Target, a transport-associated OB type 2 domain-containing protein: MFLPGERRGDELRTLLGAGTARAGDSGDGPVDVLLRPDDVTLAADGDTNAAVEWSRYEGGTRLYAARLDDGPLLKVRTNHETHLAPGERVSARITAGHPLAAFPRESA

Starting antibody Fv: VH: EVQLVESGGGLVQPGGSLRLSCAASGFTSILYRDTWVRQAPGKGLEWVSYITLLYGLIYYADSVKGRFTISRDNSKNTLYLQMNSLRAEDTAVYYCARGDYNIGSSSFAVWGQGTLVTVSS VL: DIQMTQSPSSLSASVGDRVTITCQASQDTRSPANWYQQKPGKAPKLLIYDTNKLHTGVPSRFSGSGSGTDFTFTISSLQPEDIATYYCQQRFEPIWTFGQGTKVEIK

Predicted structure:
């Protein structure tokens, strides 16, 4: 999915915190950040910014749908260790260990 | 050089209307939320309404639902609060404030100086 | 109805004293607390965000801590310029709540 953000040098800033920008996709300024379900972590503790709406088992992993308080529905893939119920308040953060694709936004 | 400036306050009779404006300047981020917070004379801070830039999400305090409307004009970088059916208990200094998501998901780092609304016969 | 209650409502202390203000939420929503200073006739100023993070330009004598429903704001050594009313604030989706304020004065 794409999430609005801001690029400054190698840093991407989003509603989910900071990530690292892939070289060559954009200059500084407003961007759309490509996030895959594996690029985000949900935690049951810490400062919350979302709520779980649903989840489903997908062959050894679980896919969660979490509604951001100020944003869209996110899809987040976790291992089976995480057990989050619908309605549960969660912390959603970017935790990708790799640079993220980020493309210039057409309109500000 | 980051500023918020409120205007549009004044004296109005009960049942009347006012529109408040909050002009923003010096901001370079798209990751923000705008809010109205009021403070009755000698009282504490009370949240009124907020709006987000990116998704246009809008919420109101129960005390103002159906009477107040928050909006933004992005071309002018200006926040508005349309206040209708005003009551004496709406008398307050009205502040606009902006939260930057890089400074937490729930704080308001920049405030205007406020504009006074007095609702009195 | 979610409320935040600050204690004390007011206090008077000497320059150099350690000042502690507490804020208690009626429910635990796992939301961070933010703290603001308001001087007479002025707008509020953010001091602490995300419970324990100092906002840019805020002196290090200010600090915050807490979790759950209980949050604490501390001035390690009160200065004359710290005379103000202090407010805690949390977001309780979809609403936003301030504490009633704590007025700090010098003896």
């Amino acid at each position: 999915m794409f999430l609005p953000g801001e690029r400054r040098g190698d840093e991407l800033r989003t509603l989910l915190g900071a990530g690292t920008a892939r070289a060559g996709d954009s200059g500084d300024g407003p961007v759309d950040v490509l996030l895959r379900p594996d690029d985000v972590t949900l935690a049951a503790d810490g400062d919350t910014n979302a709520a779980v709406e649903w989840s489903r088992y997908e062959g050894g992993t679980r896919l969660y749908a979490a509604r951001l308080d100020d944003g869209p529905l996110l899809k987040v893939r976790t291992n089976h260790e995480t057990h989050l119920a619908p309605g549960e308040r969660v912390s959603a953060r970017i935790t990708a260990g790799h640079p993220l694709a980020a493309f210039p936004r057409e309109s500000a | 050089e980051v500023q918020l400036v409120e205007s549009g306050g004044g004296l109005v009779q009960p049942g009347g209307s006012l529109r408040l404006s909050c002009a923003a300047s010096g901001f370079t981020s798209i990751l923000y939320r705008d809010t109205w917070v009021r403070q009755a004379p000698g009282k504490g801070l009370e949240w009124v309404s907020y709006i987000t830039l990116l998704y246009g999400l809008i919420y109101y305090a129960d005390s103002v639902k159906g009477r107040f409307t928050i909006s933004r004009d992005n071309s002018k970088n200006t926040l508005y609060l349309q206040m209708n059916s005003l009551r004496a208990e709406d008398t307050a200094v009205y502040y606009c404030a902006r939260g930057d998501y890089n400074i937490g998901s729930s704080s308001f780092a920049v405030w205007g100086q406020g504009t006074l609304v007095t609702v009195s016969s | 109805d979610i409320q935040m209650t600050q204690s004390p409502s007011s206090l008077s202390a000497s320059v150099g004293d350690r000042v502690t203000i507490t804020c208690q939420a009626s429910q635990d929503t796992r939301s961070p607390a933010n703290w603001y200073q308001q001087k007479p006739g002025k707008a509020p100023k953010l001091l602490i965000y995300d419970t324990n993070k100092l906002h840019t330009g805020v002196p290090s004598r200010f600090s915050g801590s807490g979790s759950g429903t209980d949050f604490t704001f501390t001035i390690s050594s009160l200065q004359p310029e710290d005379i103000a009313t202090y407010y805690c604030q949390q977001r309780f989706e979809p609403i936003w709540t301030f504490g009633q304020g704590t007025k700090v004065e010098i003896k």

The site runs from target Pro4, Glu6, Arg13 and Leu15, across the acidic Asp69–Asp70 loop, to Asp47, Thr48 and Arg89. Numbering is sequential along each chain, not by an antibody scheme. All structures and binding effects here come from calculation, not experiment. Each variant is compared with the template, the best design so far, initially the starting Fv.

Problem: How does a variant with heavy-chain Leu31→Phe and light-chain Pro32→Lys and Arg91→Tyr fare?

Solution: Predicted binding is greatly reduced. In the template, Leu31 nestles against target Glu6, Arg13 and Thr14, Pro32 rests on target Asp47, and Arg91 forms a salt bridge with target Asp70. Tyrosine cannot supply that charge, but the variant cannot be placed reliably, so its contacts offer no explanation.

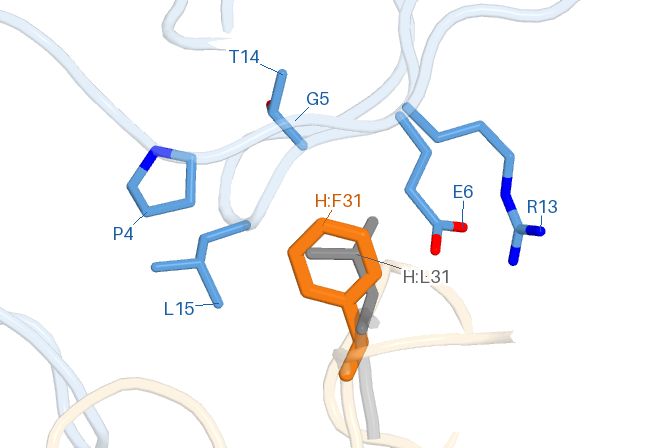
Heavy-chain Leu31→Phe near target Glu6, Arg13 and Thr14, with the old side chain gray, the new one orange and target residues blue. Only one of the repeated predictions is pictured each time, with dashes for its possible hydrogen bonds; only those that persist from model to model count as bonds in the text.

Problem: What does heavy-chain Tyr55→Lys do in CDR-H2?

Solution: Predicted binding is about unchanged, and the template stays. The ring lay against target Pro4, Gly71 and Pro72; lysine touches target Asp70 and Gly71 and adds a backbone hydrogen bond to Asp70. The antibody shifts, and the backbone bond to target Glu6 passes from heavy-chain Ile30 to Thr28. Gains and losses may cancel.

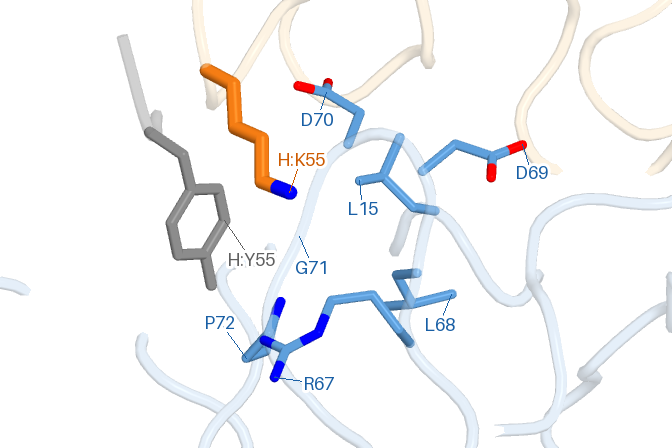
Heavy-chain Tyr55→Lys beside target Asp70, Gly71 and Pro72.

Problem: What follows from heavy-chain Arg33→Asp and Thr52→Ile with light-chain Ser31→Lys?

Solution: The calculation strongly disfavors them. Asp33 loses arginine's faint contact with target Asp70, and Ile52 leaves Asp70 for target Leu15. Lys31 bonds to the target Thr48 backbone but nears the like-charged target Arg89. As the antibody moves, heavy-chain Tyr50 and Tyr101 lose their hydrogen bonds to Asp70, plausibly a major cost.

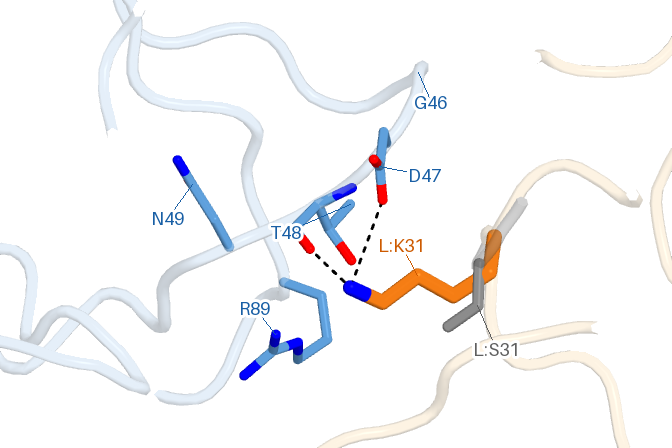
Light-chain Ser31→Lys near target Asp47, Thr48 and Arg89.

Problem: How do heavy-chain Arg33→Tyr and light-chain Arg30→Lys and Ser31→Thr compare with the template?

Solution: Predicted binding is improved, and this variant becomes the template. Tyr33 has no lasting target contact, and Thr31 grazes target Thr48 where serine grazed Asp47. Arg30 engaged target Ala44, Thr48 and Arg89, whereas Lys30 keeps only a backbone hydrogen bond with Thr48. These contacts do not explain the gain.

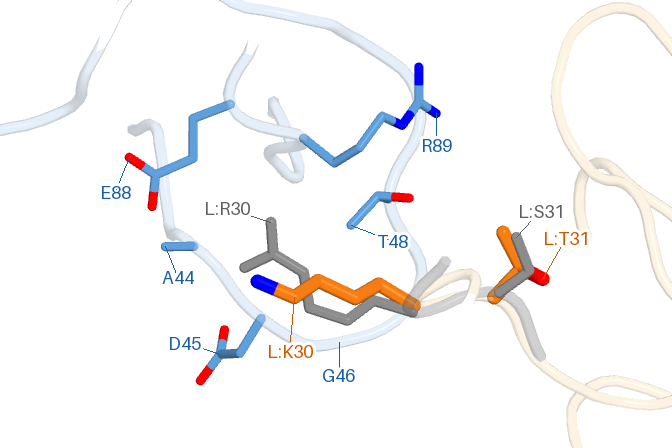
Light-chain Arg30→Lys and Ser31→Thr near target Ala44, Thr48 and Arg89.

Problem: What is the effect of light-chain Glu93→Gly in CDR-L3?

Solution: The edit is predicted to boost binding and is carried forward. Glutamate pressed its negative charge close to target Asp69, while glycine only brushes Asp69 and target Arg89. Light-chain Lys30 also settles against target Thr48. Relief of charge repulsion, perhaps also of crowding, is the likely reason.

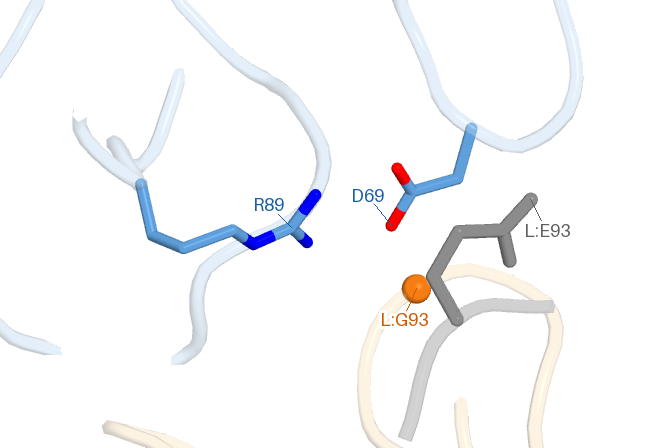
Light-chain Glu93→Gly beside target Asp69 and Arg89.

Problem: What happens with heavy-chain Leu54→Tyr and Leu57→Thr plus light-chain Gly93→Tyr?

Solution: The combination is predicted to be damaging. Tyr54 keeps leucine's contact with target Pro4 and reaches target Arg105, but the shorter Thr57 only skims target Asp70, which leucine covered. Tyr93 puts bulk back against target Asp69. Either of these last changes could outweigh the added contact.

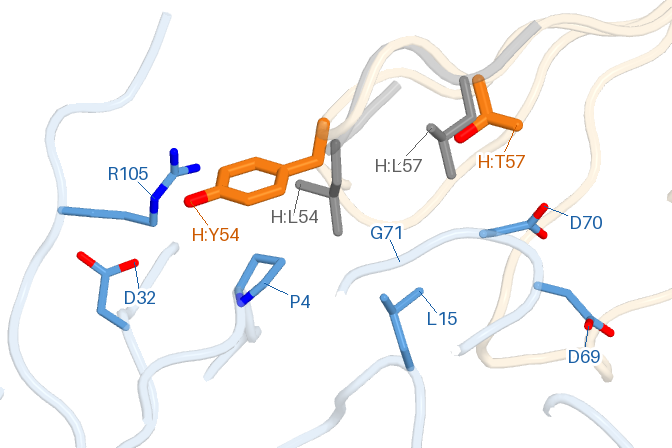
Heavy-chain Leu54→Tyr and Leu57→Thr near target Pro4, Asp70 and Arg105.

Problem: How does CDR-H2 respond to heavy-chain Leu54→Ile, Tyr55→Ala and Tyr59→Ile?

Solution: Predicted binding is reduced. Ile54 still meets target Pro4, but Ala55 gives up the ring's contacts with target Pro4, Leu15, Gly71 and Pro72, and Ile59 loses a slight touch on target Asp69. Uncovering that nonpolar patch with nothing in return probably contributes.

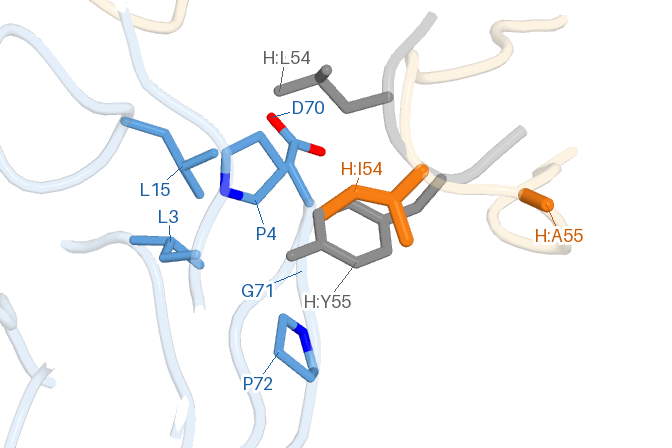
Heavy-chain Tyr55→Ala and Leu54→Ile near target Pro4, Leu15 and Pro72.

Problem: What comes of heavy-chain Thr52→Gln and Ser105→Val with light-chain Thr31→Ile?

Solution: This set is disfavored by the calculation. Gln52 trades threonine's packing against target Asp70 for a hydrogen bond to its backbone, Val105 reaches target Asn49, and Ile31 remains marginal. Heavy-chain Ile30 and Leu31 lose their packing with target Glu6, and light-chain Lys30 loses the bond it makes in the template to the target Ala44 backbone. The new contacts apparently do not compensate.

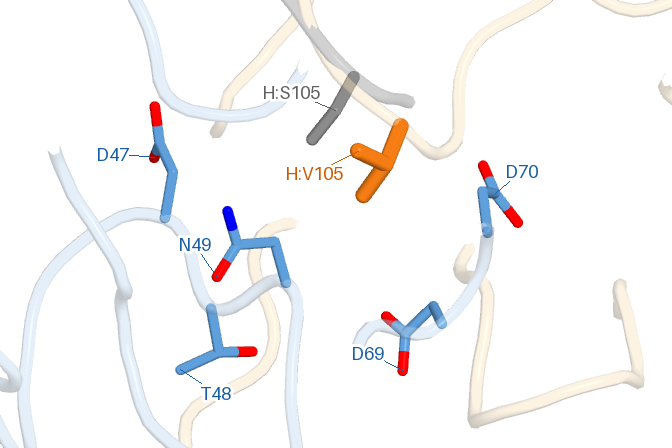
Heavy-chain Ser105→Val near target Asp47 and Asn49.

Problem: Where do light-chain Thr31→Ser, Arg91→Tyr and Gly93→Pro lead?

Solution: They are predicted to diminish binding sharply. Ser31 stays peripheral, and Pro93 lies against target Asp69 and Arg89. Tyr91 touches Asp69 but forfeits the salt bridge to target Asp70, while heavy-chain Tyr55 leaves target Pro4. Losing a positive partner for the acidic loop is a reasonable suspect, though it is not tested alone.

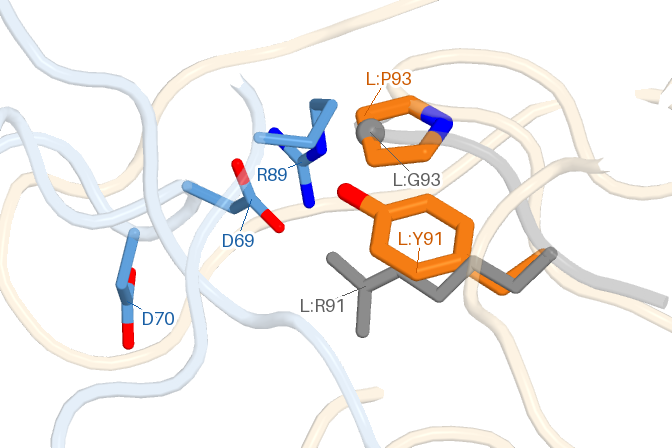
Light-chain Gly93→Pro and Arg91→Tyr near target Asp69, Asp70 and Arg89.

Problem: What is expected of heavy-chain Ser29→Asp and Leu31→Phe with light-chain Gly93→Arg?

Solution: Predicted binding drops steeply. Asp29 exchanges serine's hydrogen bond to target Glu6 for a salt bridge with target Arg13, and Phe31 spreads toward target Pro4 and Leu15, away from Glu6. Heavy-chain Ile30 also lets go of Glu6. Arg93 touches target Asp69 without forming a salt bridge. The loosened hold of CDR-H1 on Glu6 may be the cost.

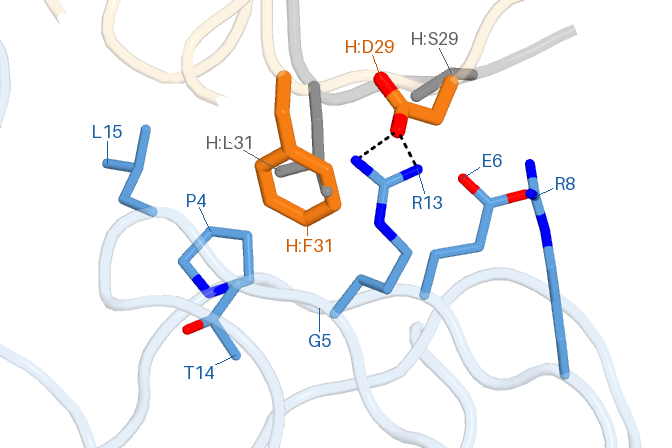
Heavy-chain Leu31→Phe and Ser29→Asp near target Glu6, Arg13 and Leu15.

Problem: How do heavy-chain Tyr33→Arg and Leu53→Tyr fare alongside light-chain Gly93→Glu?

Solution: The calculation disfavors this variant. Arg33 gains a salt bridge with target Asp70, and position 53 stays clear of the target. Glu93, however, returns negative charge beside target Asp69 and Asp70. Since removing this glutamate helped on its own, renewed repulsion probably outweighs the bridge.

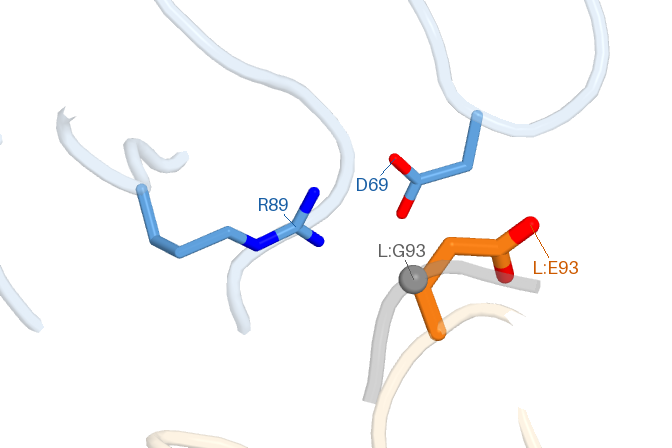
Light-chain Gly93→Glu beside target Asp69 and Arg89.

Problem: What does light-chain Thr31→Arg do in CDR-L1?

Solution: It is predicted to be tolerated, with no clear gain, so the template stands. Threonine only skimmed the target, whereas arginine forms salt bridges with target Asp47 and Asp69 and bonds to the target Thr48 backbone. It also approaches the positive target Arg89, and light-chain Lys30 loses its bond to target Ala44, which may offset the attraction.

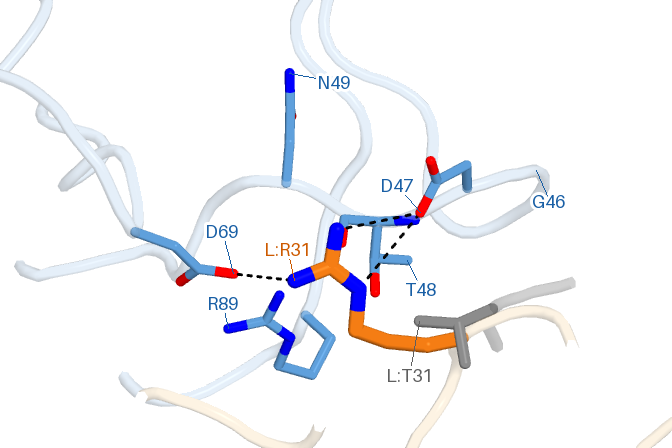
Light-chain Thr31→Arg among target Asp47, Thr48, Asp69 and Arg89.

Problem: What does heavy-chain Leu31→Phe do by itself?

Solution: It is predicted to be severely damaging. The ring keeps leucine's neighbors, target Glu6, Arg13 and Thr14, and adds target Pro4, Gly5 and Leu15. Yet heavy-chain Ile30 loses its backbone hydrogen bond to Glu6, and light-chain Lys30 its packing with target Thr48. The spot seems to suit leucine's shape, and this edit alone could account for the earlier losses that include it.

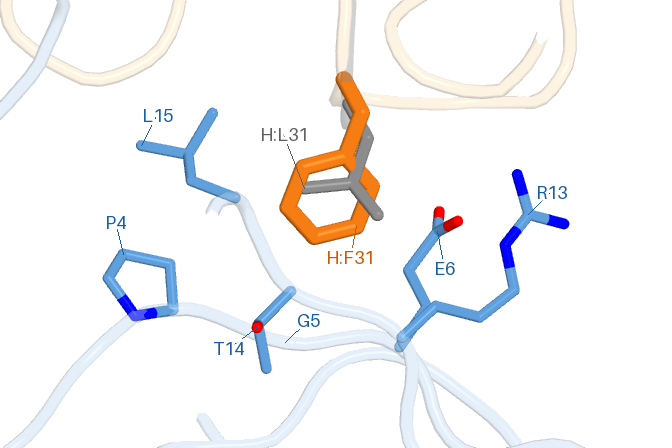
Heavy-chain Leu31→Phe among target Pro4, Gly5, Glu6, Arg13, Thr14 and Leu15.

Problem: What results from heavy-chain Tyr50→Leu, Tyr55→Ser and Tyr59→Phe?

Solution: Predicted binding is much reduced. Leu50 cannot make tyrosine's hydrogen bond to target Asp70. Ser55 bonds to the Asp70 backbone but abandons the patch around target Pro4 and Pro72, while Phe59 remains marginal. The lost hydroxyl and lost nonpolar cover may both matter.

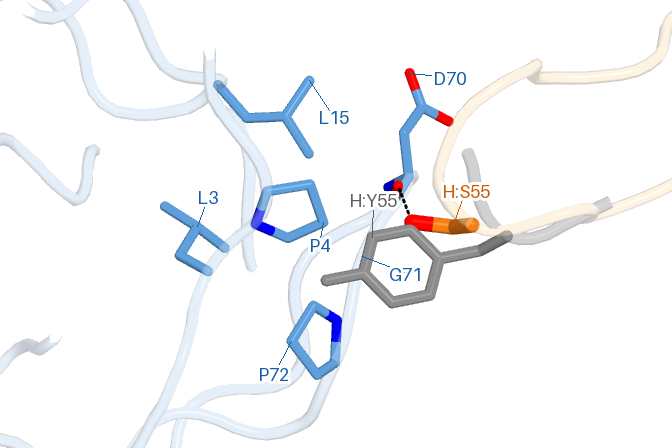
Heavy-chain Tyr55→Ser near target Pro4, Asp70 and Pro72.

Problem: How does heavy-chain Leu31→Phe behave with light-chain Lys30→Arg and Arg91→Tyr?

Solution: The variant is heavily disfavored by the calculation. It has no dependable modelled placement, so new contacts cannot be read. The edits replace the Lys30 that bonds to target Ala44 and Thr48, remove the charge paired with target Asp70, and include the phenylalanine already predicted to be harmful alone.

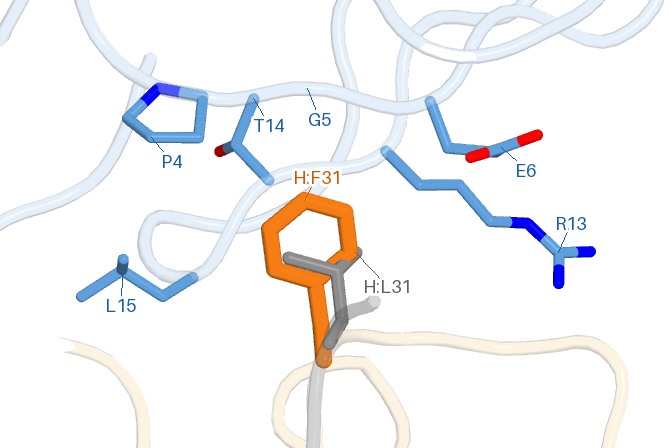
Heavy-chain Leu31→Phe near target Glu6, Arg13 and Thr14.

Problem: What is the outcome of heavy-chain Leu53→Tyr with light-chain Phe92→Tyr and Pro94→Thr?

Solution: The set is predicted to be advantageous and becomes the template. Tyr53, like leucine, makes no stable target contact. Tyr92 lies against target Arg89 as phenylalanine did, and Thr94 newly brushes target Asp69. Hydroxyl groups could suit this charged surface, but the contacts change too little to explain the gain or credit any one edit.

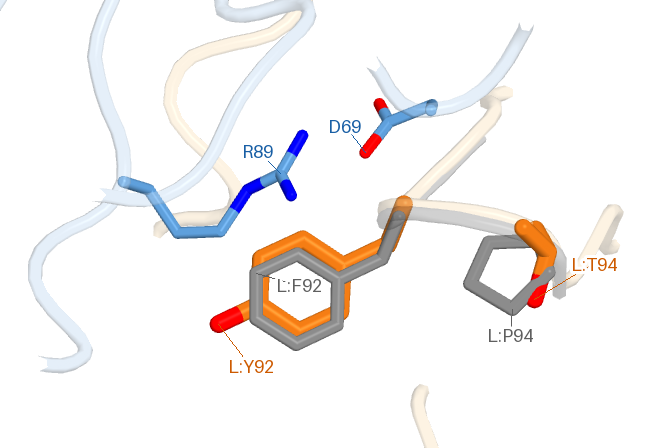
Light-chain Phe92→Tyr and Pro94→Thr near target Asp69 and Arg89.

Problem: What do heavy-chain Thr28→Lys, Leu31→Asn and Tyr50→Phe bring about?

Solution: They are predicted to diminish binding greatly. Lys28 loses a faint contact with target Glu6, Asn31 leaves Glu6 and bonds to the target Arg13 backbone, and Phe50 lacks the hydroxyl that held target Asp70. The antibody repositions, gaining other CDR-H2 bonds to Asp70, while heavy-chain Ile30 loses its Glu6 bond and Tyr55 leaves target Pro4 and Leu15. The new polar contacts seem a poor substitute.

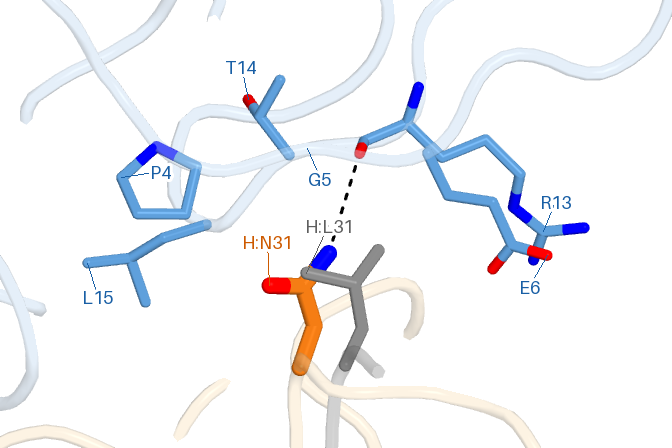
Heavy-chain Leu31→Asn near target Glu6, Arg13 and Thr14.

Problem: How does a variant with heavy-chain Leu31→Ile, Tyr101→Arg and Ser105→Asp compare?

Solution: Predicted binding is far weaker. Ile31 keeps target Arg13 and Thr14 but misses Glu6. In CDR-H3, Arg101 still touches target Leu15 and replaces tyrosine's packing and hydrogen bond at target Asp70 with a salt bridge; Asp105 pairs with target Arg93. Shape may count for more than added charge pairs here, though the edits cannot be separated.

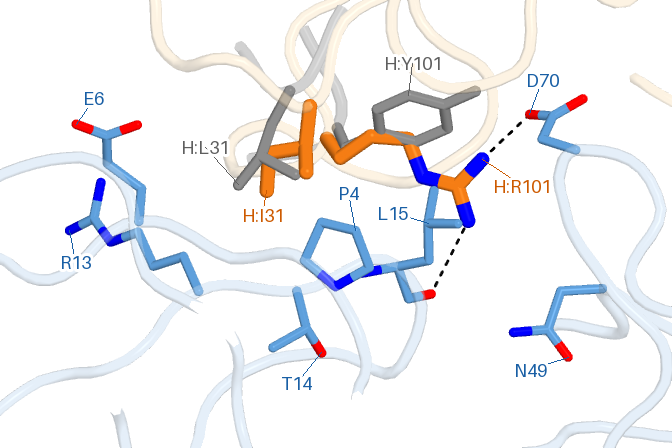
Heavy-chain Leu31→Ile and Tyr101→Arg near target Glu6, Arg13, Leu15 and Asp70.

The best design carries heavy-chain Arg33→Tyr and Leu53→Tyr with light-chain Arg30→Lys, Ser31→Thr, Phe92→Tyr, Glu93→Gly and Pro94→Thr. Its interface is confidently modelled, and its predicted binding is greatly improved over the start.

Final Fv: VH: EVQLVESGGGLVQPGGSLRLSCAASGFTSILYYDTWVRQAPGKGLEWVSYITYLYGLIYYADSVKGRFTISRDNSKNTLYLQMNSLRAEDTAVYYCARGDYNIGSSSFAVWGQGTLVTVSS VL: DIQMTQSPSSLSASVGDRVTITCQASQDTKTPANWYQQKPGKAPKLLIYDTNKLHTGVPSRFSGSGSGTDFTFTISSLQPEDIATYYCQQRYGTIWTFGQGTKVEIK

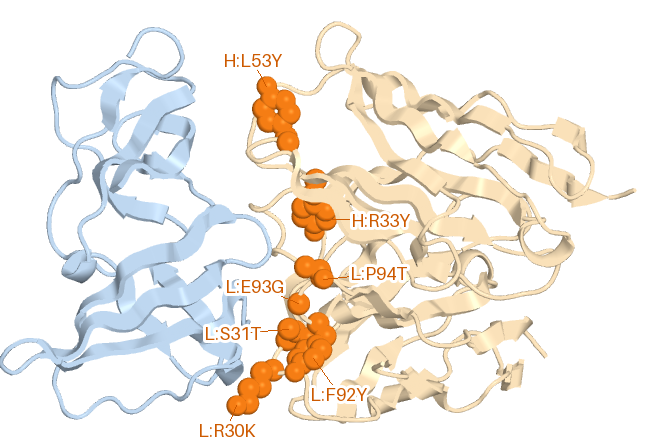
The whole final complex, with the target pale blue, the antibody pale orange and side chains that differ from the start as orange spheres.

The predictions favor a binder that surrounds target Asp70 with hydroxyl groups from heavy-chain Tyr50 and Tyr101 and a positive charge from light-chain Arg91. They favor leucine at heavy-chain 31, with heavy-chain Ser29 and Ile30 hydrogen-bonded to target Glu6. Heavy-chain Leu54 and Tyr55 cover the nonpolar patch around target Pro4; lysine is tolerated at 55, while small residues there appear only in poorer variants. On the light chain, the favored design has Lys30 bonding to target Ala44 and Thr48, an aromatic ring at 92 against target Arg89, and glycine at 93.

The clearest things to avoid are phenylalanine at heavy-chain 31 and glutamate at light-chain 93, beside target Asp69. Extra salt bridges do not reliably improve predicted binding, particularly when they come at the expense of existing packing or hydrogen bonds.